A binder for this site on a type II haloacid dehalogenase from unclassified Candidatus Rokubacteria has to cover a chemically mixed surface. Tryptophan and proline rings lie among charged side chains and backbone polar groups, and burying the rings risks stripping water from their neighbours. The structures here are models, and every effect on binding is a prediction drawn from them, not a measurement.

Target sequence: MVDPRATACFNEQTASQTRVTPFIVSFDVYGTLVDVRGGSRDAFAAILRAVGAPQLDVLEFWEHWEAANIRRYWQPYRPYREICRASLEETFHHFGLRGDPDLIRHYFDAFPRFRRFDDVDETLDHLSGRVRLALVSNIDDDLLAVTELGRRFDVLCTAERARGYKPDGTLFRFLLRHGEADRTRLLHCGQSQRTDMVGAKPLGITVAWINRRGLALASDVPKPDHEFRDLRPLPGLLRARPD

Starting minibinder, 74 residues: MSESEKEILKRLAIKKFLKSTVERFKLLKKQLESIAEYVNAGMMSDEEFKANLDRFIKNVKNTLEDIEDFKKEI

Structure prediction before any mutation:
């Protein structure tokens, strides 16, 4: 008997008479697959030393800079590097610092050293061959190309390719079109409330919030369909859905 | 599938549509608020403002199309 509470059950199609769109699991990259926060610490410490503020809390500075990026994702497309540079300039101003925003190069130079989280390889090994794997990332292509992902993905959706970012819908619409994705056969997995949840839920996309940091959901962010501390629950979740 | 099961699935689809559409309008509101923030800070040229409005108009049209498509399917 099919559990009437399992929404995956109503996605059933007859195999003999219809063409079934393959199921897609899409992933945010930075903070979801690779540890960008941990991997960026030394780069931002170097930036703060260069502007004479080595005592400033690196995490506090990073978080202001990240919020500035998120505001810029709503604007007409500019390359990710340009957004990061502009956000660094704004963040210097906020903290009363004088500095060359080209110091953002320390952050970009760190990209090849971002490490995958411990759960990533084993989880994606379980999913490979059973579903299509996609990336949906607010990033330039060349920065993604140097990121150690450990495997190839079936679909790559970057802000550069889409000429737009999460959360305003541009990048997720690009996934739906160029990934040949059916909203009813797509699960998006991401760590960011402000880009992944805000970007995907308005388009009717099922979302697993990968809440690695154990954060509370902000009251103004749409509720995800699932909340996990890492990727390990995904194989079980996907086995429970009908094809 | 029984007629009861088809009715249940239709009700779930309607609920999901309404919920995501509410989130879509919140997204549109947030897009305008972002534009207003930059205008108020003196950080947006007339050309940039027009470009932002064009993007906003596109998002409104996409929203309308999604609503019309759902109406046709139900």
């Amino acid at each position: 008997m099919v559990d009437p509470r399992a929404t995956a059950c109503f996605n059933e199609q007859t195999a003999s008479q219809t063409r079934v769109t393959p199921f897609i699991v899409s992933f945010d990259v930075y903070g979801t697959l690779v540890d960008v926060r941990g991997g960026s610490r030394d780069a931002f410490a170097a930036i703060l030393r260069a502007v004479g503020a080595p005592q400033l809390d690196v995490l506090e500075f990073w978080e202001h800079w990240e919020a500035a990026n998120i505001r810029r994702y709503w604007q007409p497309y500019r390359p990710y590097r340009e957004i990061c540079r502009a956000s660094l300039e704004e963040t210097f101003h906020h903290f009363g610092l004088r500095g060359d925003p080209d110091l953002i190069r320390h952050y970009f130079d760190a990209f090849p050293r971002f490490r995958r989280f411990d759960d990533v390889d084993e989880t994606l090994d379980h999913l490979s061959g059973r579903v299509r794997l996609a990336l949906v990332s607010n990033i330039d292509d060349d920065l993604l190309a140097v990121t150690e992902l450990g495997r190839r993905f079936d679909v790559l959706c970057t802000a550069e390719r889409a000429r737009g970012y999460k959360p305003d819908g541009t990048l997720f619409r690009f996934l739906l079109r160029h990934g040949e994705a059916d909203r009813t056969r797509l699960l998006h997995c991401g760590q960011s409330q402000r880009t992944d949840m805000v970007g995907a839920k308005p388009l009717g996309i099922t979302v697993a919030w990968i809440n690695r940091r154990g954060l509370a959901l902000a009251s103004d962010v749409p509720k995800p369909d699932h909340e996990f501390r890492d990727l390990r629950p995904l194989p079980g979740l996907l086995r429970a859905r009908p094809d | 599938m029984s007629e009861s099961e088809k009715e249940i699935l239709k009700r779930l689809a309607i609920k999901k549509f309404l919920k995501s559409t509410v989130e879509r309008f919140k997204l549109l509101k947030k897009q305008l608020e972002s534009i207003a923030e930059y205008v108020n800070a003196g950080m947006m040229s007339d050309e940039e403002f027009k470009a932002n409005l064009d993007r906003f108009i596109k998002n409104v049209k996409n929203t309308l199309e999604d609503i019309e498509d759902f109406k046709k399917e139900i």

The binder meets the target with two helices. Each round makes one swap in the parent, the best binder so far.

Round 1 swaps L to Y at position 27, in helix 1, and is predicted to impair binding. L27 rests against target W74, D168 and P202, whereas the tyrosine variant has no reliable placement. A rigid ring may fit poorly between these residues.

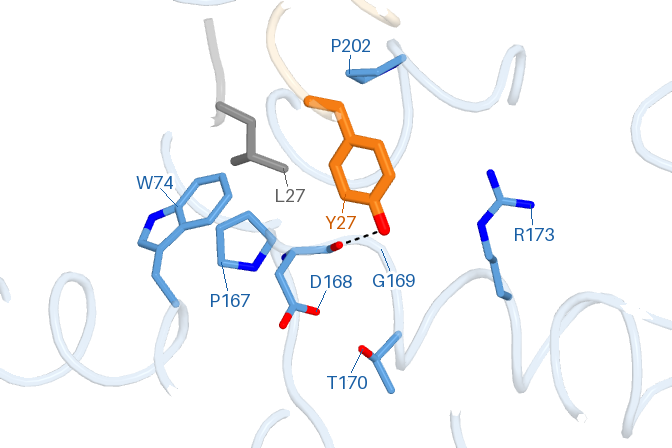
L to Y at position 27, with the old side chain gray, the new one orange, and target residues including W74, D168 and P202 blue. These views use one predicted model apiece and draw its polar contacts as dashes; only those that persist from model to model count as bonds in the text.

In round 2, S to V at position 34 is predicted to improve binding. Both side chains reach from helix 1 to target W74, but valine's methyl groups probably suit the indole better than a hydroxyl does. Although binder D66 loses its salt bridge to target R183, this variant becomes the parent.

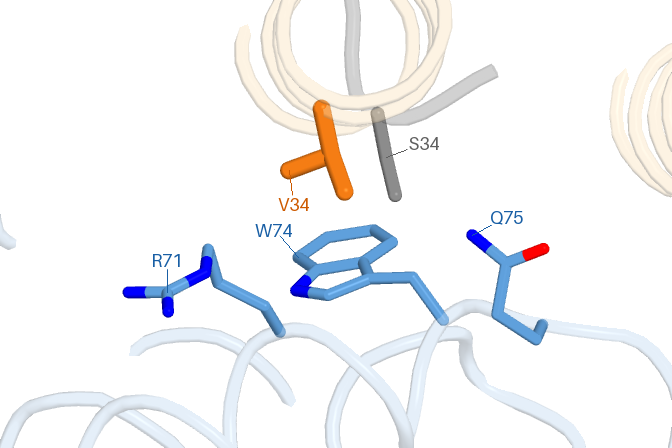
S to V at position 34, beside target R71, W74 and Q75.

D to Q at position 66, in round 3, is predicted to impair binding severely. In the current parent, this helix 2 aspartate pairs with target R173. With glutamine the complex is uncertain, plausibly because a neutral amide cannot replace the charge attraction.

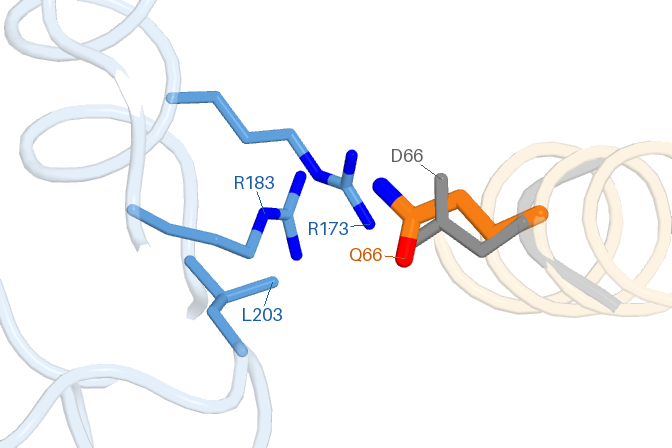
D to Q at position 66, overlaid on the parent's pose near target R173 and R183.

Round 4 tries E to V at position 23, which is predicted to impair binding greatly. E23, in helix 1, lies against target P202 and P222. The variant finds no convincing fit, and short, branched valine may be unable to span these prolines.

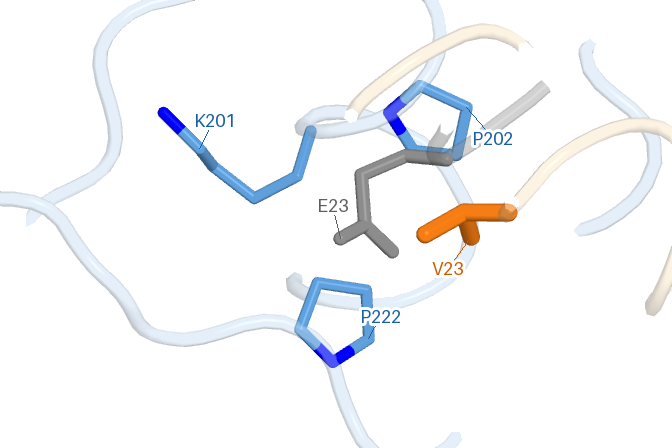
E to V at position 23, with target K201, P202 and P222.

The round 5 swap, R to W at position 24, is predicted to impair binding sharply. From helix 1, R24 touches target P202 and hydrogen-bonds to its backbone, despite the nearby positive charges of target R173 and R183. Tryptophan leaves the binding mode unresolved, perhaps because its bulky ring cannot reproduce that bond.

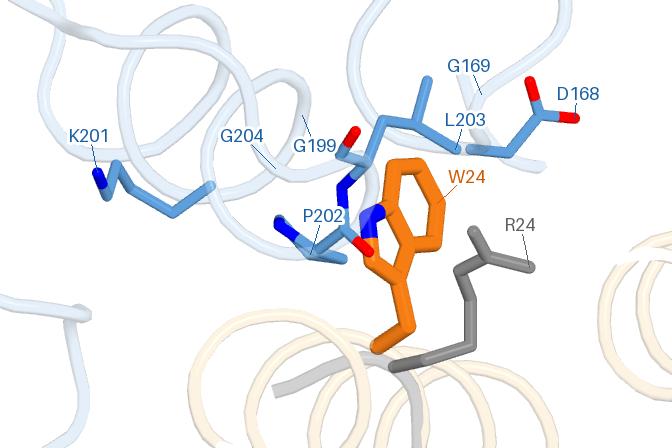
R to W at position 24, overlaid on the parent's pose near target P202, L203 and G204.

In round 6, E to Y at position 23 is predicted to impair binding. Glutamate's contacts with target P202 and P222 give way to an uncertain arrangement. Aromatic rings often stack well on proline, but that tendency is apparently not enough here.

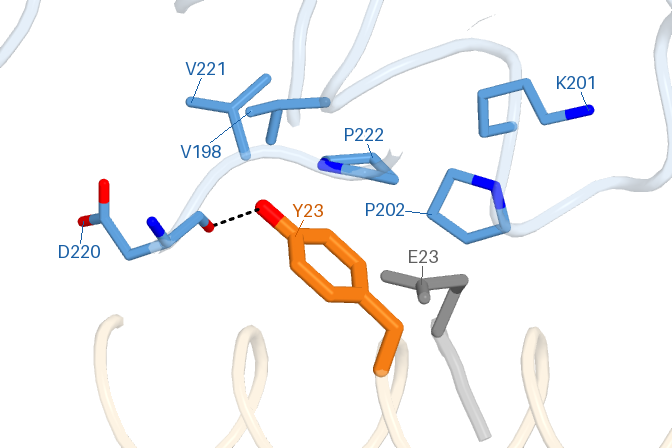
E to Y at position 23, near target K201, P202 and P222.

Round 7 brings A to Y at position 51, in helix 2, and is predicted to impair binding. Alanine's methyl group sits against target P76, while the variant cannot be positioned reliably. There may be too little room for a ring.

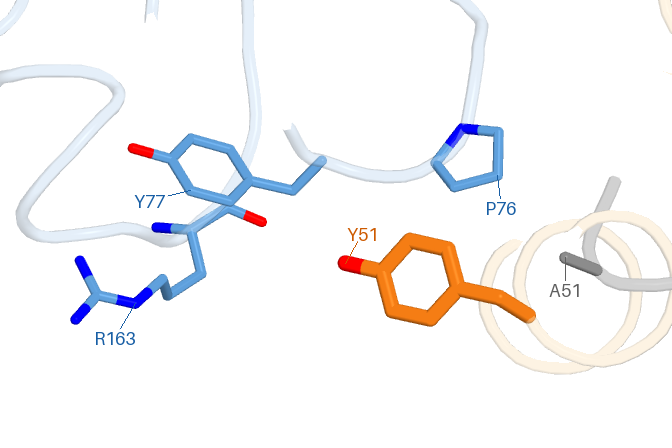
A to Y at position 51, with target P76, Y77 and R163.

R to E at position 24, in round 8, is predicted to impair binding strongly. R24 bonds to the backbone of target P202 but lies near target R173 and R183, so reversing its charge might seem helpful. Yet the variant yields no dependable complex, and the contacts do not explain why.

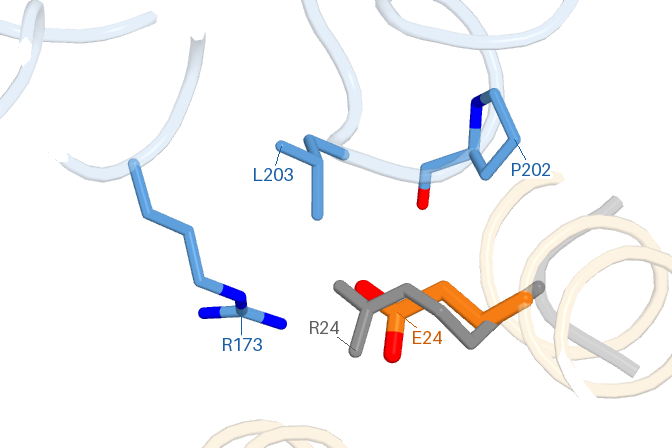
R to E at position 24, beside target R173, P202 and L203.

Round 9 swaps E to T at position 23 and is predicted to impair binding severely. The parent's fit against target P202 and P222 has no trustworthy counterpart in the variant. Threonine is shaped like valine, so adding polarity seems not to rescue a short, branched side chain here.

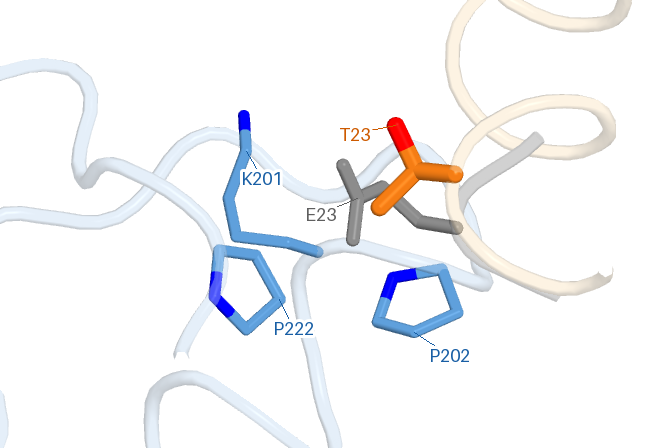
E to T at position 23, with target K201, P202 and P222.

In round 10, D to W at position 66 is predicted to impair binding. Tryptophan cannot form aspartate's salt bridge with target R173, and the binder's placement becomes doubtful. Together with the glutamine result, this suggests that the negative charge matters.

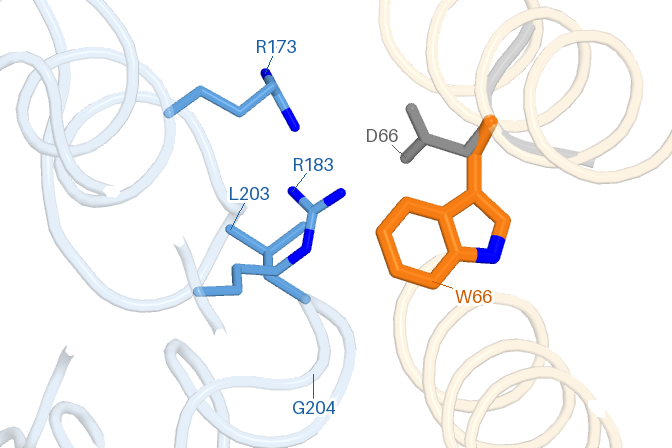
D to W at position 66, near target R173, R183 and L203.

Round 11 tries R to Q at position 24, which is predicted to improve binding greatly. Glutamine keeps the packing and backbone hydrogen bond at target P202, and it hydrogen-bonds to target R173 where arginine presented a like charge. Since tryptophan and glutamate also remove the positive charge, the benefit probably depends on the amide's particular fit. Elsewhere, binder Y38 gains contact with target Q75 and binder N59 bonds to target D168, while binder N52 loses its hydrogen bond to Q75. Q24 is carried forward.

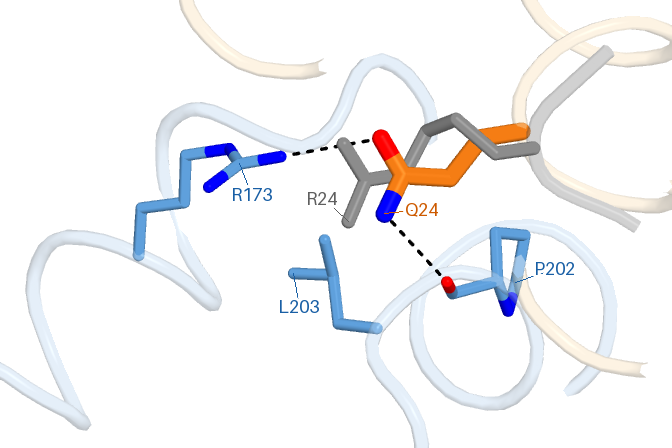
R to Q at position 24, beside target R173, P202 and L203.

The round 12 swap, N to Q at position 52, is predicted to impair binding sharply. Either amide touches target P76 from helix 2. Binder Y38 gains a hydrogen bond to target Q75, but binder N59 loses its bond to target D168, so the extra methylene may nudge the helix out of position.

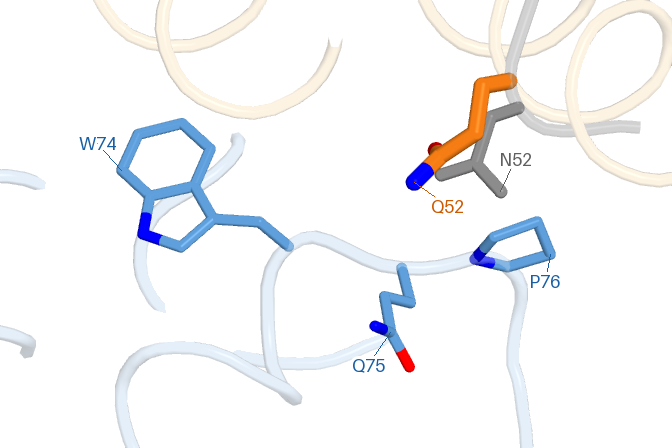
N to Q at position 52, with target W74, Q75 and P76.

Y to F at position 38, in round 13, is predicted to improve binding. This helix 1 ring keeps its contacts with target R71 and Q75 and now also meets R72. Shedding the hydroxyl may let it settle more closely along those side chains. F38 joins the parent.

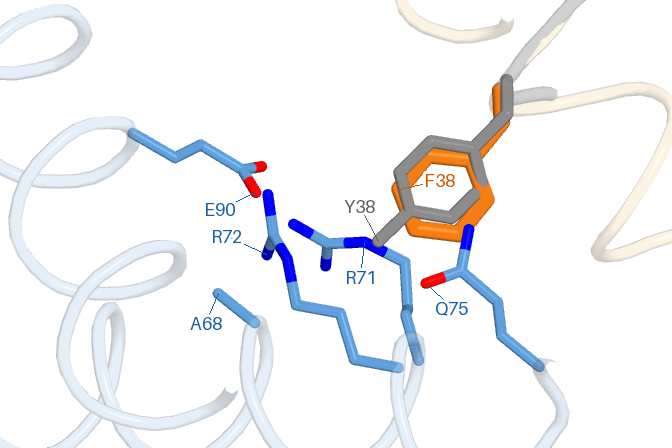
Y to F at position 38, near target R71, R72 and Q75.

In round 14, F to W at position 38 is predicted to impair binding strongly. The larger ring retains target R72 but loses R71 and Q75, suggesting that it is oversized. Hydrogen bonds from binder R55 to the target R163 backbone and from binder N59 to target D168 also disappear, although binder D66 gains a salt bridge to target R183.

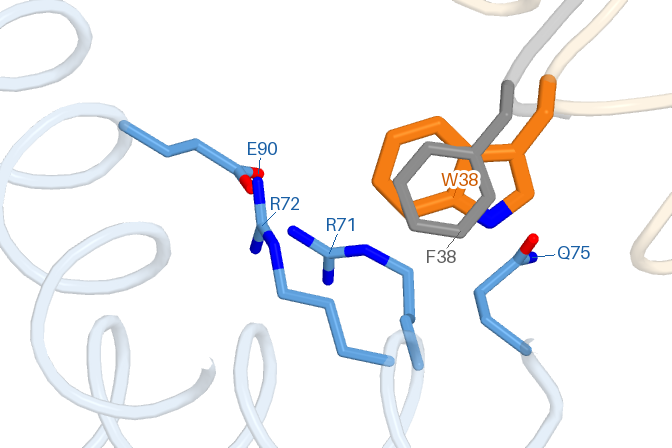
F to W at position 38, with target R71, R72, Q75 and E90.

Round 15 swaps N to Y at position 52 and is predicted to impair binding greatly. Tyrosine keeps the contact with target P76 and adds packing and a hydrogen bond at Q75, while binder D66 pairs with target R183. However, binder R55 comes away from P76. As with glutamine, a larger residue may disturb its neighbours at a cost that outweighs the gains.

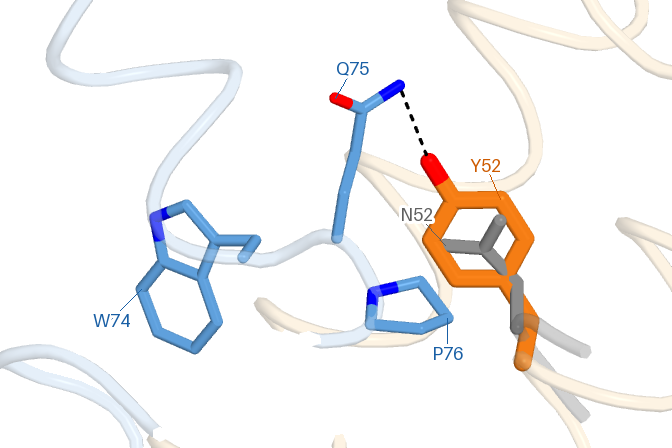
N to Y at position 52, beside target W74, Q75 and P76.

M to S at position 44, in round 16, is predicted to impair binding. This methionine in the binder's loop only grazes target Q75, and serine makes no lasting contact. Binder N52 gains a hydrogen bond to Q75 and binder D66 a salt bridge to target R183, but binder R55 loses its bond to the target R163 backbone. The effect may be indirect, through the loop's shape.

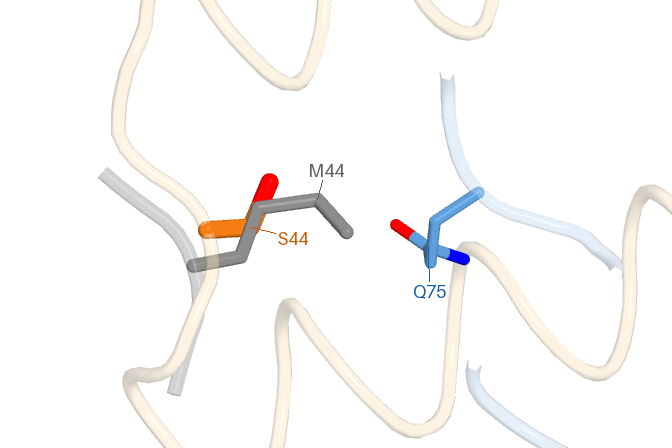
M to S at position 44, near target Q75.

Round 17 tries L to R at position 27, which is predicted to improve binding. Arginine preserves leucine's contacts with target W74, D168 and P202, adds V198, and hydrogen-bonds to the backbones of P167, V198 and G199. Its flexible chain probably reaches carbonyls that tyrosine's rigid ring cannot, offsetting the like charge of nearby target R173. R27 is kept.

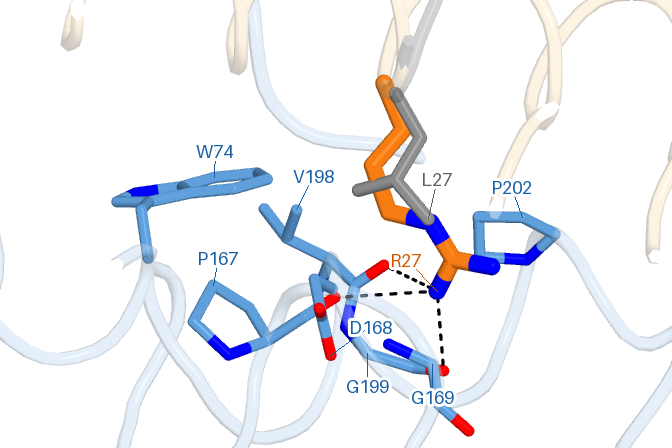
L to R at position 27, among target W74, P167, D168, V198, G199 and P202.

The best design of the series combines Q24, R27, V34 and F38. Its interface is modelled with confidence, and it is predicted to bind far better than the start.

Final sequence: MSESEKEILKRLAIKKFLKSTVEQFKRLKKQLEVIAEFVNAGMMSDEEFKANLDRFIKNVKNTLEDIEDFKKEI

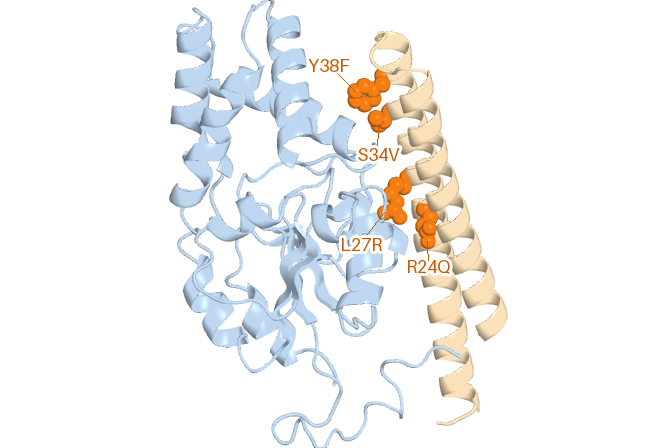
The final complex, with the target pale blue, the binder pale orange, and side chains that differ from the start as orange spheres.

On the binder's first helix, the predictions favor glutamate at 23 against target P202 and P222, a neutral amide at 24 linking target R173 to the P202 backbone, and arginine at 27 to combine packing with backbone hydrogen bonds. Farther along, they favor valine at 34, which covers target W74 together with binder K30 and Q31, and phenylalanine at 38 against target R71, R72 and Q75.

In the binder's loop and second helix, they favor keeping methionine at 44, compact alanine and asparagine at 51 and 52 near target P76, and a negative charge at 66 for target R173. Binder R55 and N59 supply polar contacts to target D168, though neither is varied here. The predictions weigh against short, branched residues at 23, either charge at 24, a longer amide at 52, neutral residues at 66, tryptophan at 24 or 38, and tyrosine at 23, 27, 51 or 52.